Interviewer: The target is a SUKH-3 domain-containing protein from Actinomycetes: MDLDVSSESRAALAAQGWTKDRSVDVSALIGRLEAVGFRVDDWMRGVLGSLVGIRVSPVNEDGVNFQNGDPFVVDPLAIGVRHFSEARELQDRFKVTFCPLGWWLCRSHVYFSTEGPVVASLPGVIWHVGSTLSEAIDMMLLGNRPLVRLLSEDGMESRDF

The starting binder is an antibody Fv: VH: EVHLLESGGNLVQPGGSLRLSCAASGFIIRRRTISWVRQAPGKGLEWVSGVNVPLNIIDYADAVKGRFTITRDNSKNTLYLQMNSLRAEDTAIYYCAKEYDEGSGKALASWGQGTLVTVSS VL: DIQMTQSPSSLSASVGDRVTITCQASQDISGYLAWYQQKPGKAPELRIYDATDLVTGVPSRFSGSGSGTDFTFTISSLQPEDIATYYCQQAYGVRLTFGPGTKVDIK

Folding the sequences together gives this model.
Amino acid sequence: MDLDVSSESRAALAAQGWTKDRSVDVSALIGRLEAVGFRVDDWMRGVLGSLVGIRVSPVNEDGVNFQNGDPFVVDPLAIGVRHFSEARELQDRFKVTFCPLGWWLCRSHVYFSTEGPVVASLPGVIWHVGSTLSEAIDMMLLGNRPLVRLLSEDGMESRDF
Amino acid sequence: EVHLLESGGNLVQPGGSLRLSCAASGFIIRRRTISWVRQAPGKGLEWVSGVNVPLNIIDYADAVKGRFTITRDNSKNTLYLQMNSLRAEDTAIYYCAKEYDEGSGKALASWGQGTLVTVSS
Amino acid sequence: DIQMTQSPSSLSASVGDRVTITCQASQDISGYLAWYQQKPGKAPELRIYDATDLVTGVPSRFSGSGSGTDFTFTISSLQPEDIATYYCQQAYGVRLTFGPGTKVDIK
């Protein structure tokens, strides 16, 4: 699967063994996600097959937009199986079918969608990571934009992606 | 090795003020969530306040909101709890605690030994 | 704030007994639940995080289960060193809350 990421992000992924032809067998993983209630379409399968097991440290830990010492880790089972209630709430709020991807900043749970949006969830906080998967990967690896919070303490703020 | 050391607990009259310190070693406070938790004598644990330092997200329990303030000094790797308008019900051992580095939630794995605050006439 | 309850408030059991403590949240907290052991005069110690996962080095006789609102902490074979008060804690919200605690003693 080719990811339309920046050249800097592509280099960071490649340093961790990623190539556009990477295809891990995720059939058992998807079976477990579906058993707890996720709906994983063919595009999502391709994304997981390309990325599962990838771990990338941020390119700049002390960036101007925010500080991040936490890697992007693709491990959908570690978050999805135990936290389906969280995912259901996100799907209801944003009217989007989410699939778990892994961890990012502050050990937040990253969810992606075929509709495009990628969000990160931390207790009491939700932020927009990207409007597409490629934009979100650039964000997580490069810190190239300010954080956009979608949730306030007193409720959920609905925003356009 | 992660260590947290609380200090500044004392006997104080109602209406008084204290500043507690939480000196951290073995990790960088600007990259972690840290909480203050208190325990009144013979009672259970009560969360007082916490800060996600990377995101600058600070919140307080309703019982202390407006009276207590978290601040930090990154050069000293130290978190502070300024406690004003103290009341008898604020009497407790005060712990600072660091989030666990595994998992997804705000579980608190590294705790200091606590500092005793007594508010009494 | 998310209210946490625990049952029982105290118990006594013999060495080798299976001990079960329950914790309930006032709303769905997914798997965001921790269990702590506190011995008299000491700070609490994290035993279980994310409802089911043991902290490294914690004996395998400790286990946790549950998701949503109902959670269980189990000691499969009670040992003398397990005398303590046990607390659950929700980690779902920004404001953390603890259960009232369960005191465990040996007969």

Where do they meet?

Designer: All structures and binding outcomes here come from prediction, not measurement. Numbering runs sequentially along each chain, and residues belong to the target unless marked heavy or light.

Heavy R30, R31 and R32 form salt bridges with the target's acidic E61, D62 and D70. Heavy P54 and L55 rest against C106, while CDR-H3 reaches R107 and H109. Light Y32 sits among H83, E86, H109 and P123, and light D53 pairs with R82.

Interviewer: What happens with heavy S104→Q and light D53→E?

Designer: They are expected to hurt badly. The serine hydrogen-bonds to H109 and the aspartate bridges to R82. Both replacements are longer and may overshoot those partners, but this candidate has no reliable pose to confirm that.

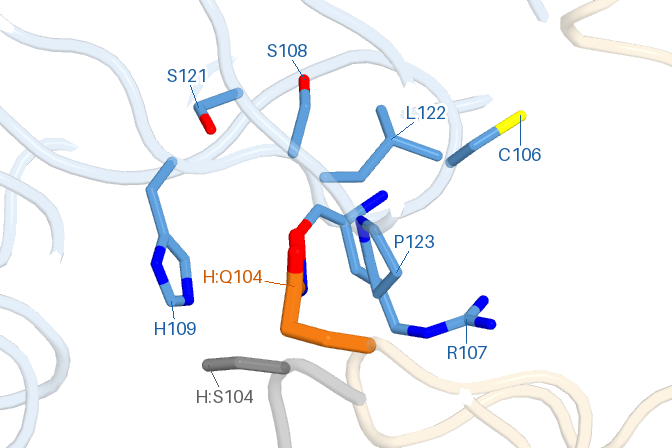
Heavy S104→Q near target R107 and H109, with the old side chain gray, the new one orange and target residues blue. Each close-up shows one of several predicted models, with close polar atoms joined by dashes; only those that persist from model to model count as bonds in the text.

Interviewer: And heavy R30→Y with heavy D59→N?

Designer: Little change is expected, so the parent sequence stays. Heavy position 30 gives up its salt bridge to D62, while heavy N59 meets M156 and CDR-H3 adds bonds to R107. The gains may offset the loss.

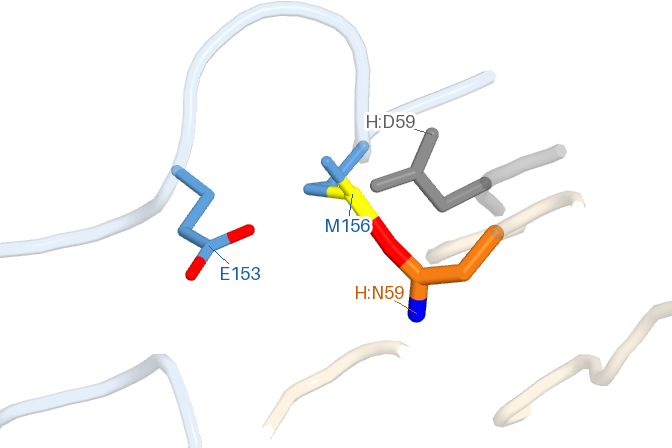
Heavy D59→N beside target E153 and M156.

Interviewer: How about heavy S104→T with light Y32→N?

Designer: That should hurt greatly. The tyrosine packs into its site and hydrogen-bonds to E86 and H109. Asparagine probably cannot span that space, and threonine adds a methyl beside H109. The candidate cannot be placed with confidence.

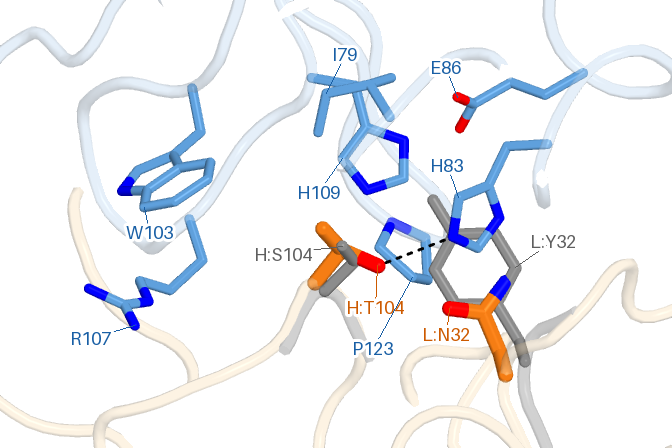
Heavy S104→T and light Y32→N among target H83, E86, H109 and P123.

Interviewer: Light Y32→H with light V94→M?

Designer: This pair is also expected to hurt severely. Histidine keeps a ring but lacks tyrosine's reach and hydroxyl, while the valine only grazes P123 and G124. With the pose uncertain, the new contacts are unknown.

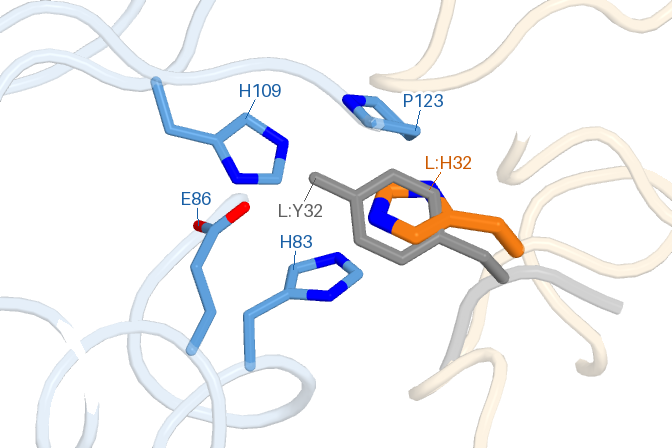
Light Y32→H with target H83, E86, H109 and P123.

Interviewer: What does light Y32→A do alone?

Designer: It is expected to hurt heavily, and no dependable pose emerges. This isolates the tyrosine, suggesting that its ring packing and hydrogen bonds anchor the interface.

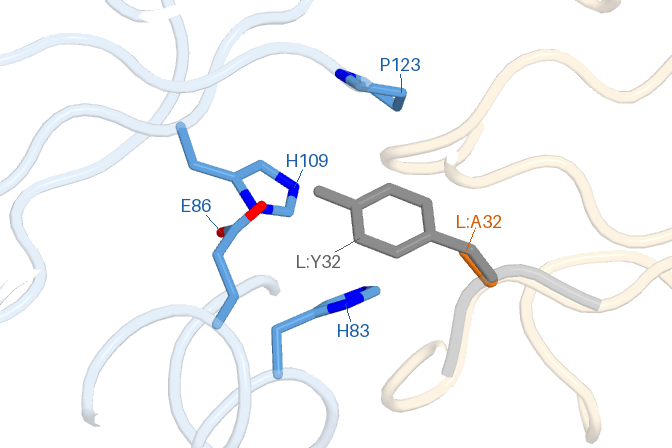
Light Y32→A laid onto the parent's pose, near target H83, E86, H109 and P123.

Interviewer: What about heavy I57→R?

Designer: It is expected to help, and enters the parent sequence. In CDR-H2, isoleucine skims V125 and R149, whereas arginine lies loosely near E153 and D154, whose negative charge plausibly suits it. Elsewhere, heavy E99 and Y100 gain bonds to R107, and heavy N56 meets F161.

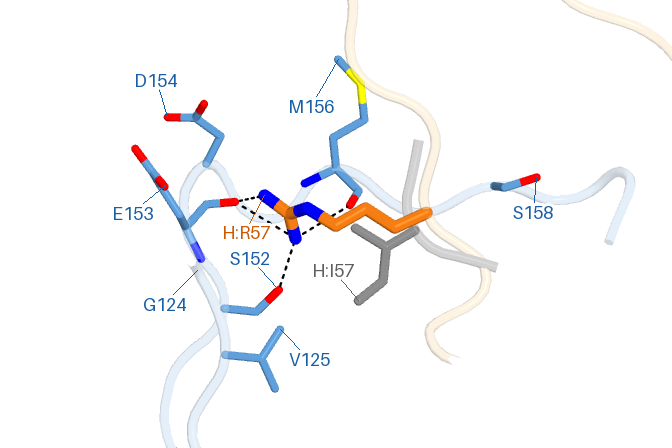
Heavy I57→R near target V125, E153 and D154.

Interviewer: And heavy R57→W with light G31→S?

Designer: Together they should hurt. Tryptophan lies against V125, R149 and M156 but removes the positive charge. Light position 31 loses its backbone hydrogen bonds to R82 and H83, and neighbouring CDR-L1 contacts go too. That loop may need glycine's flexibility, though either mutation could be responsible.

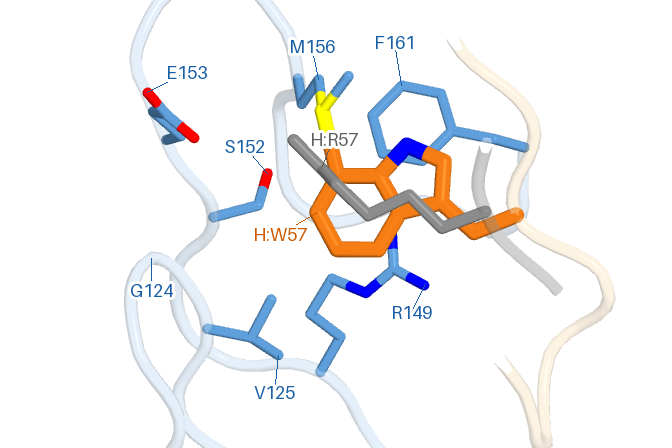
Heavy R57→W with target V125, R149, E153 and M156.

Interviewer: How do heavy V53→F and light T52→A fare?

Designer: The pair is expected to help, and both carry forward. Light position 52 trades a hydrogen bond to R82 for packing, and light D50 and S67 also engage that arginine. The phenylalanine only brushes C106, and CDR-H2 loses its packing against F161. A closer fit around R82 may explain the gain, but neither mutation is isolated.

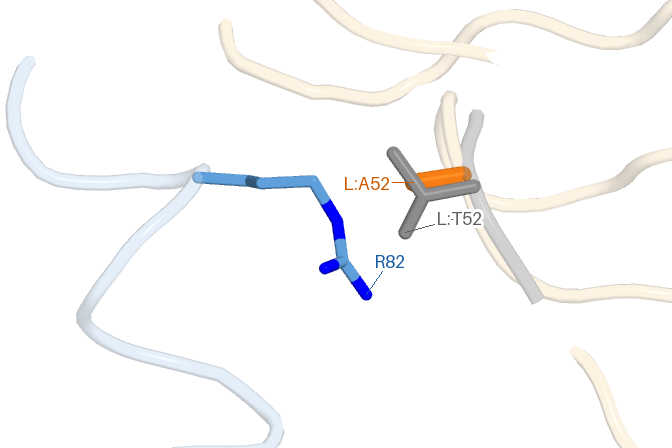
Light T52→A beside target R82.

Interviewer: Light A51→S with light A52→G?

Designer: They should make little difference, and neither is kept. Light position 51 stays at the fringe of R82, while light positions 52 and 67 stop packing there. New heavy-chain contacts with M156 and F161 may compensate.

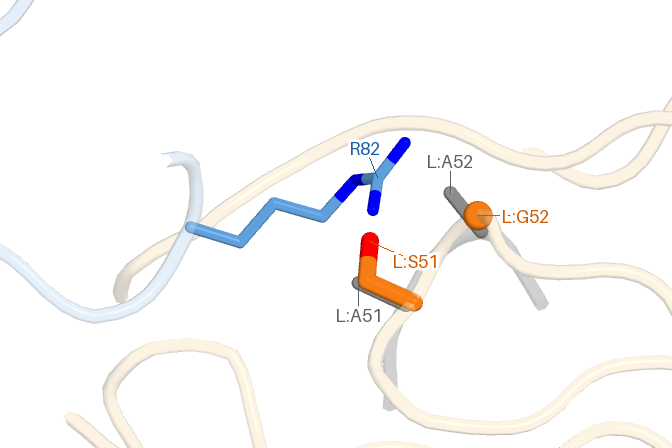
Light A51→S and A52→G beside target R82.

Interviewer: What comes of heavy P54→V with light Y32→T?

Designer: They are expected to hurt a great deal. Threonine retains only a faint contact with H83, and the light chain loosens around R82. Valine keeps C106 but exchanges L122 and W127 for L105. Losing the tyrosine probably suffices, given the alanine candidate.

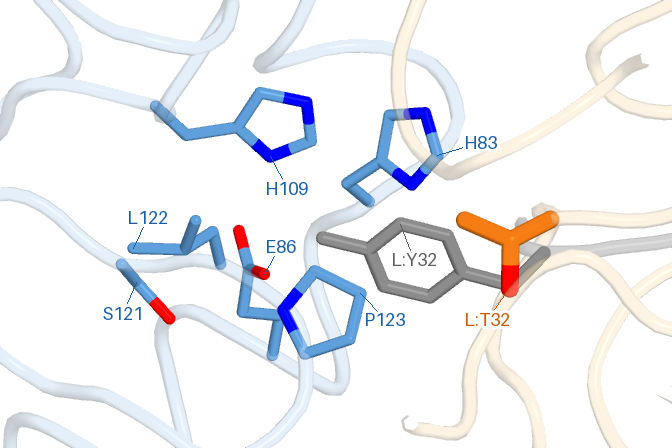
Light Y32→T among target H83, E86, H109 and P123.

Interviewer: And heavy F53→W with light Y92→V?

Designer: The prediction is that they hurt. Tryptophan makes fuller contact with C106, but valine cannot replace the tyrosine's hydrogen bond from CDR-L3 to E89. That loss may outweigh the packing.

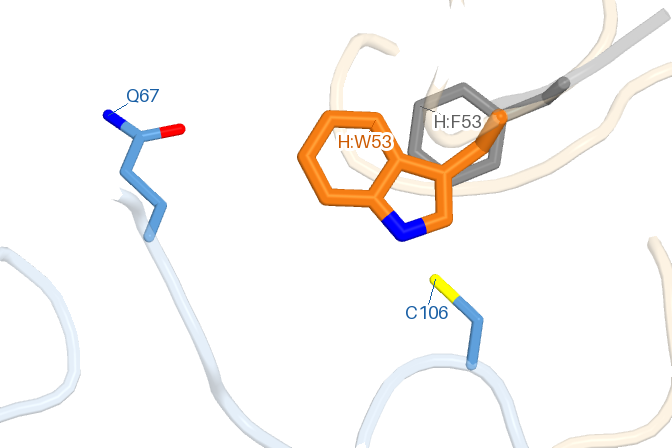
Heavy F53→W near target Q67 and C106.

Interviewer: Heavy R57→S with heavy S104→E?

Designer: These should hurt sharply. In the parent sequence, the arginine now forms a salt bridge with E153, which serine loses. Glutamate hydrogen-bonds to H83 and H109, but the bond to R107's backbone disappears, the binder shifts, and CDR-L1 loses bonds to S85 and R82. The longer side chain may fit poorly.

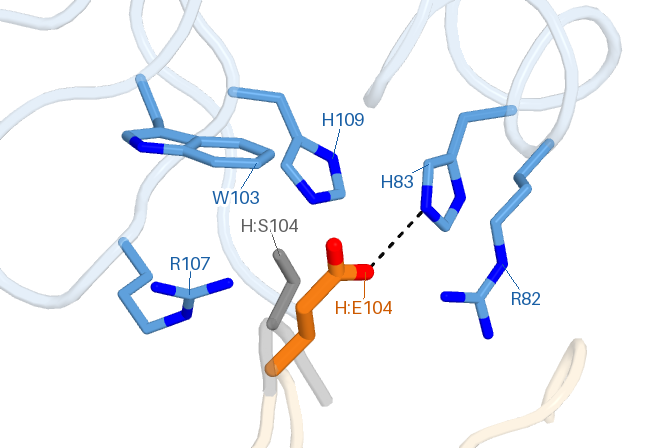
Heavy S104→E with target H83, R107 and H109.

Interviewer: What about heavy R31→S and light V94→R?

Designer: They are expected to hurt. Light position 94 swaps packing against E153 for a salt bridge with D154, and heavy position 31 loses a glancing contact with Q67. The pose moves and light S67 stops packing against R82, so the new bridge may come at the cost of overall fit.

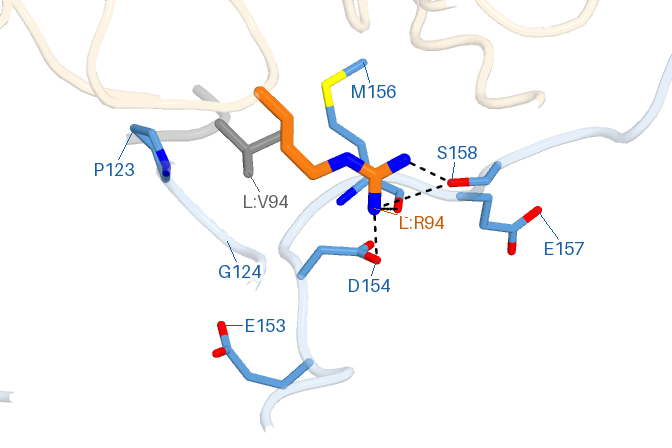
Light V94→R near target E153 and D154.

Interviewer: And heavy G105→P with light A91→T?

Designer: This candidate is expected to help and becomes the parent sequence. Where glycine merely brushes P123, proline presses against R107, and heavy G103 gains a backbone bond there, although heavy S104 packs less against H109. Light position 91 remains marginal to P123. Proline may steady CDR-H3, but its share cannot be separated.

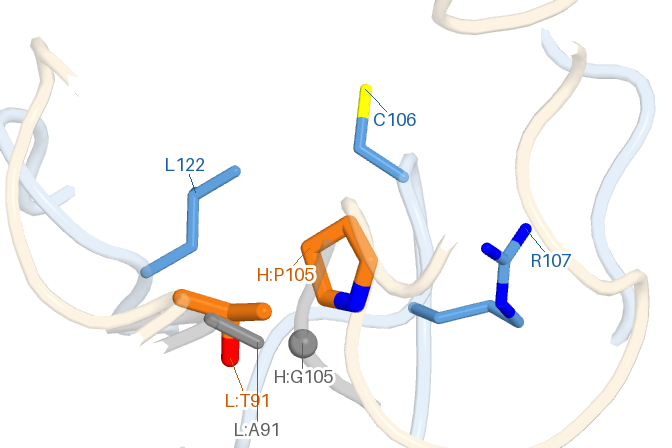
Heavy G105→P and light A91→T with target C106, R107 and L122, the old binder laid onto the new pose.

Interviewer: What does heavy A109→G do?

Designer: It is expected to be neutral and is not kept. Neither residue makes lasting contact with the target. Heavy R57 gains a bond to E153's backbone while heavy R32 loses D70, distant changes that local contacts do not explain.

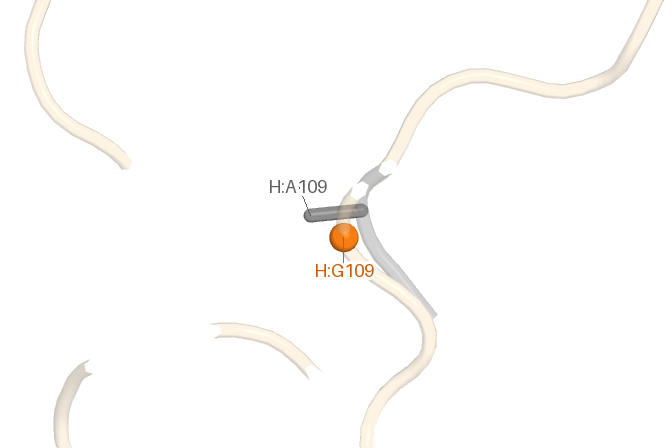
Heavy A109→G, with no target residue close enough to draw.

Interviewer: Which design comes out best?

Designer: The one carrying heavy V53→F, I57→R and G105→P with light T52→A and A91→T, predicted to bind far better than the start: VH: EVHLLESGGNLVQPGGSLRLSCAASGFIIRRRTISWVRQAPGKGLEWVSGVNFPLNRIDYADAVKGRFTITRDNSKNTLYLQMNSLRAEDTAIYYCAKEYDEGSPKALASWGQGTLVTVSS VL: DIQMTQSPSSLSASVGDRVTITCQASQDISGYLAWYQQKPGKAPELRIYDAADLVTGVPSRFSGSGSGTDFTFTISSLQPEDIATYYCQQTYGVRLTFGPGTKVDIK

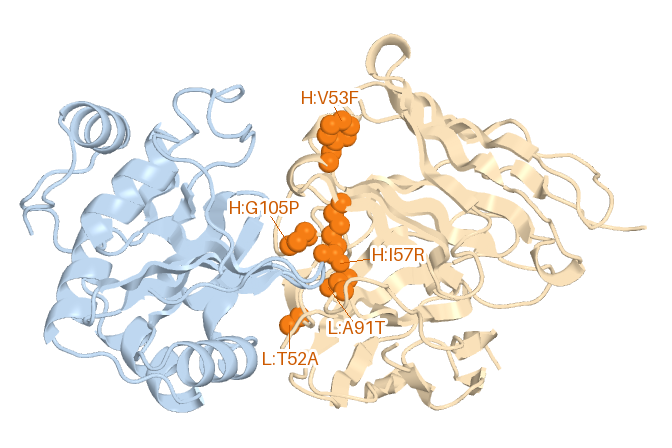
The final complex, target pale blue and binder pale orange, with side chains that differ from the start as orange spheres.

Interviewer: What does this target want from a binder?

Designer: Most clearly, the predictions favor tyrosine at light 32, bonded to E86 and H109. They also favor arginine over isoleucine at heavy 57, near acidic E153 and D154.

The rest is inferred from contacts and paired mutations. Target R82 suits light G31, a small light A52 and an acidic light D53. Target R107 suits heavy E99's charge, heavy P105's ring and CDR-H3 backbone bonds. The CDR-H1 arginines meet E61, D62 and D70, nonpolar heavy P54 and L55 cover C106, and light Y92 offers E89 a hydroxyl.

Avoid replacing light Y32, be wary of enlarging heavy S104 or light G31, and distrust a new contact that displaces the light chain from R82 and S85.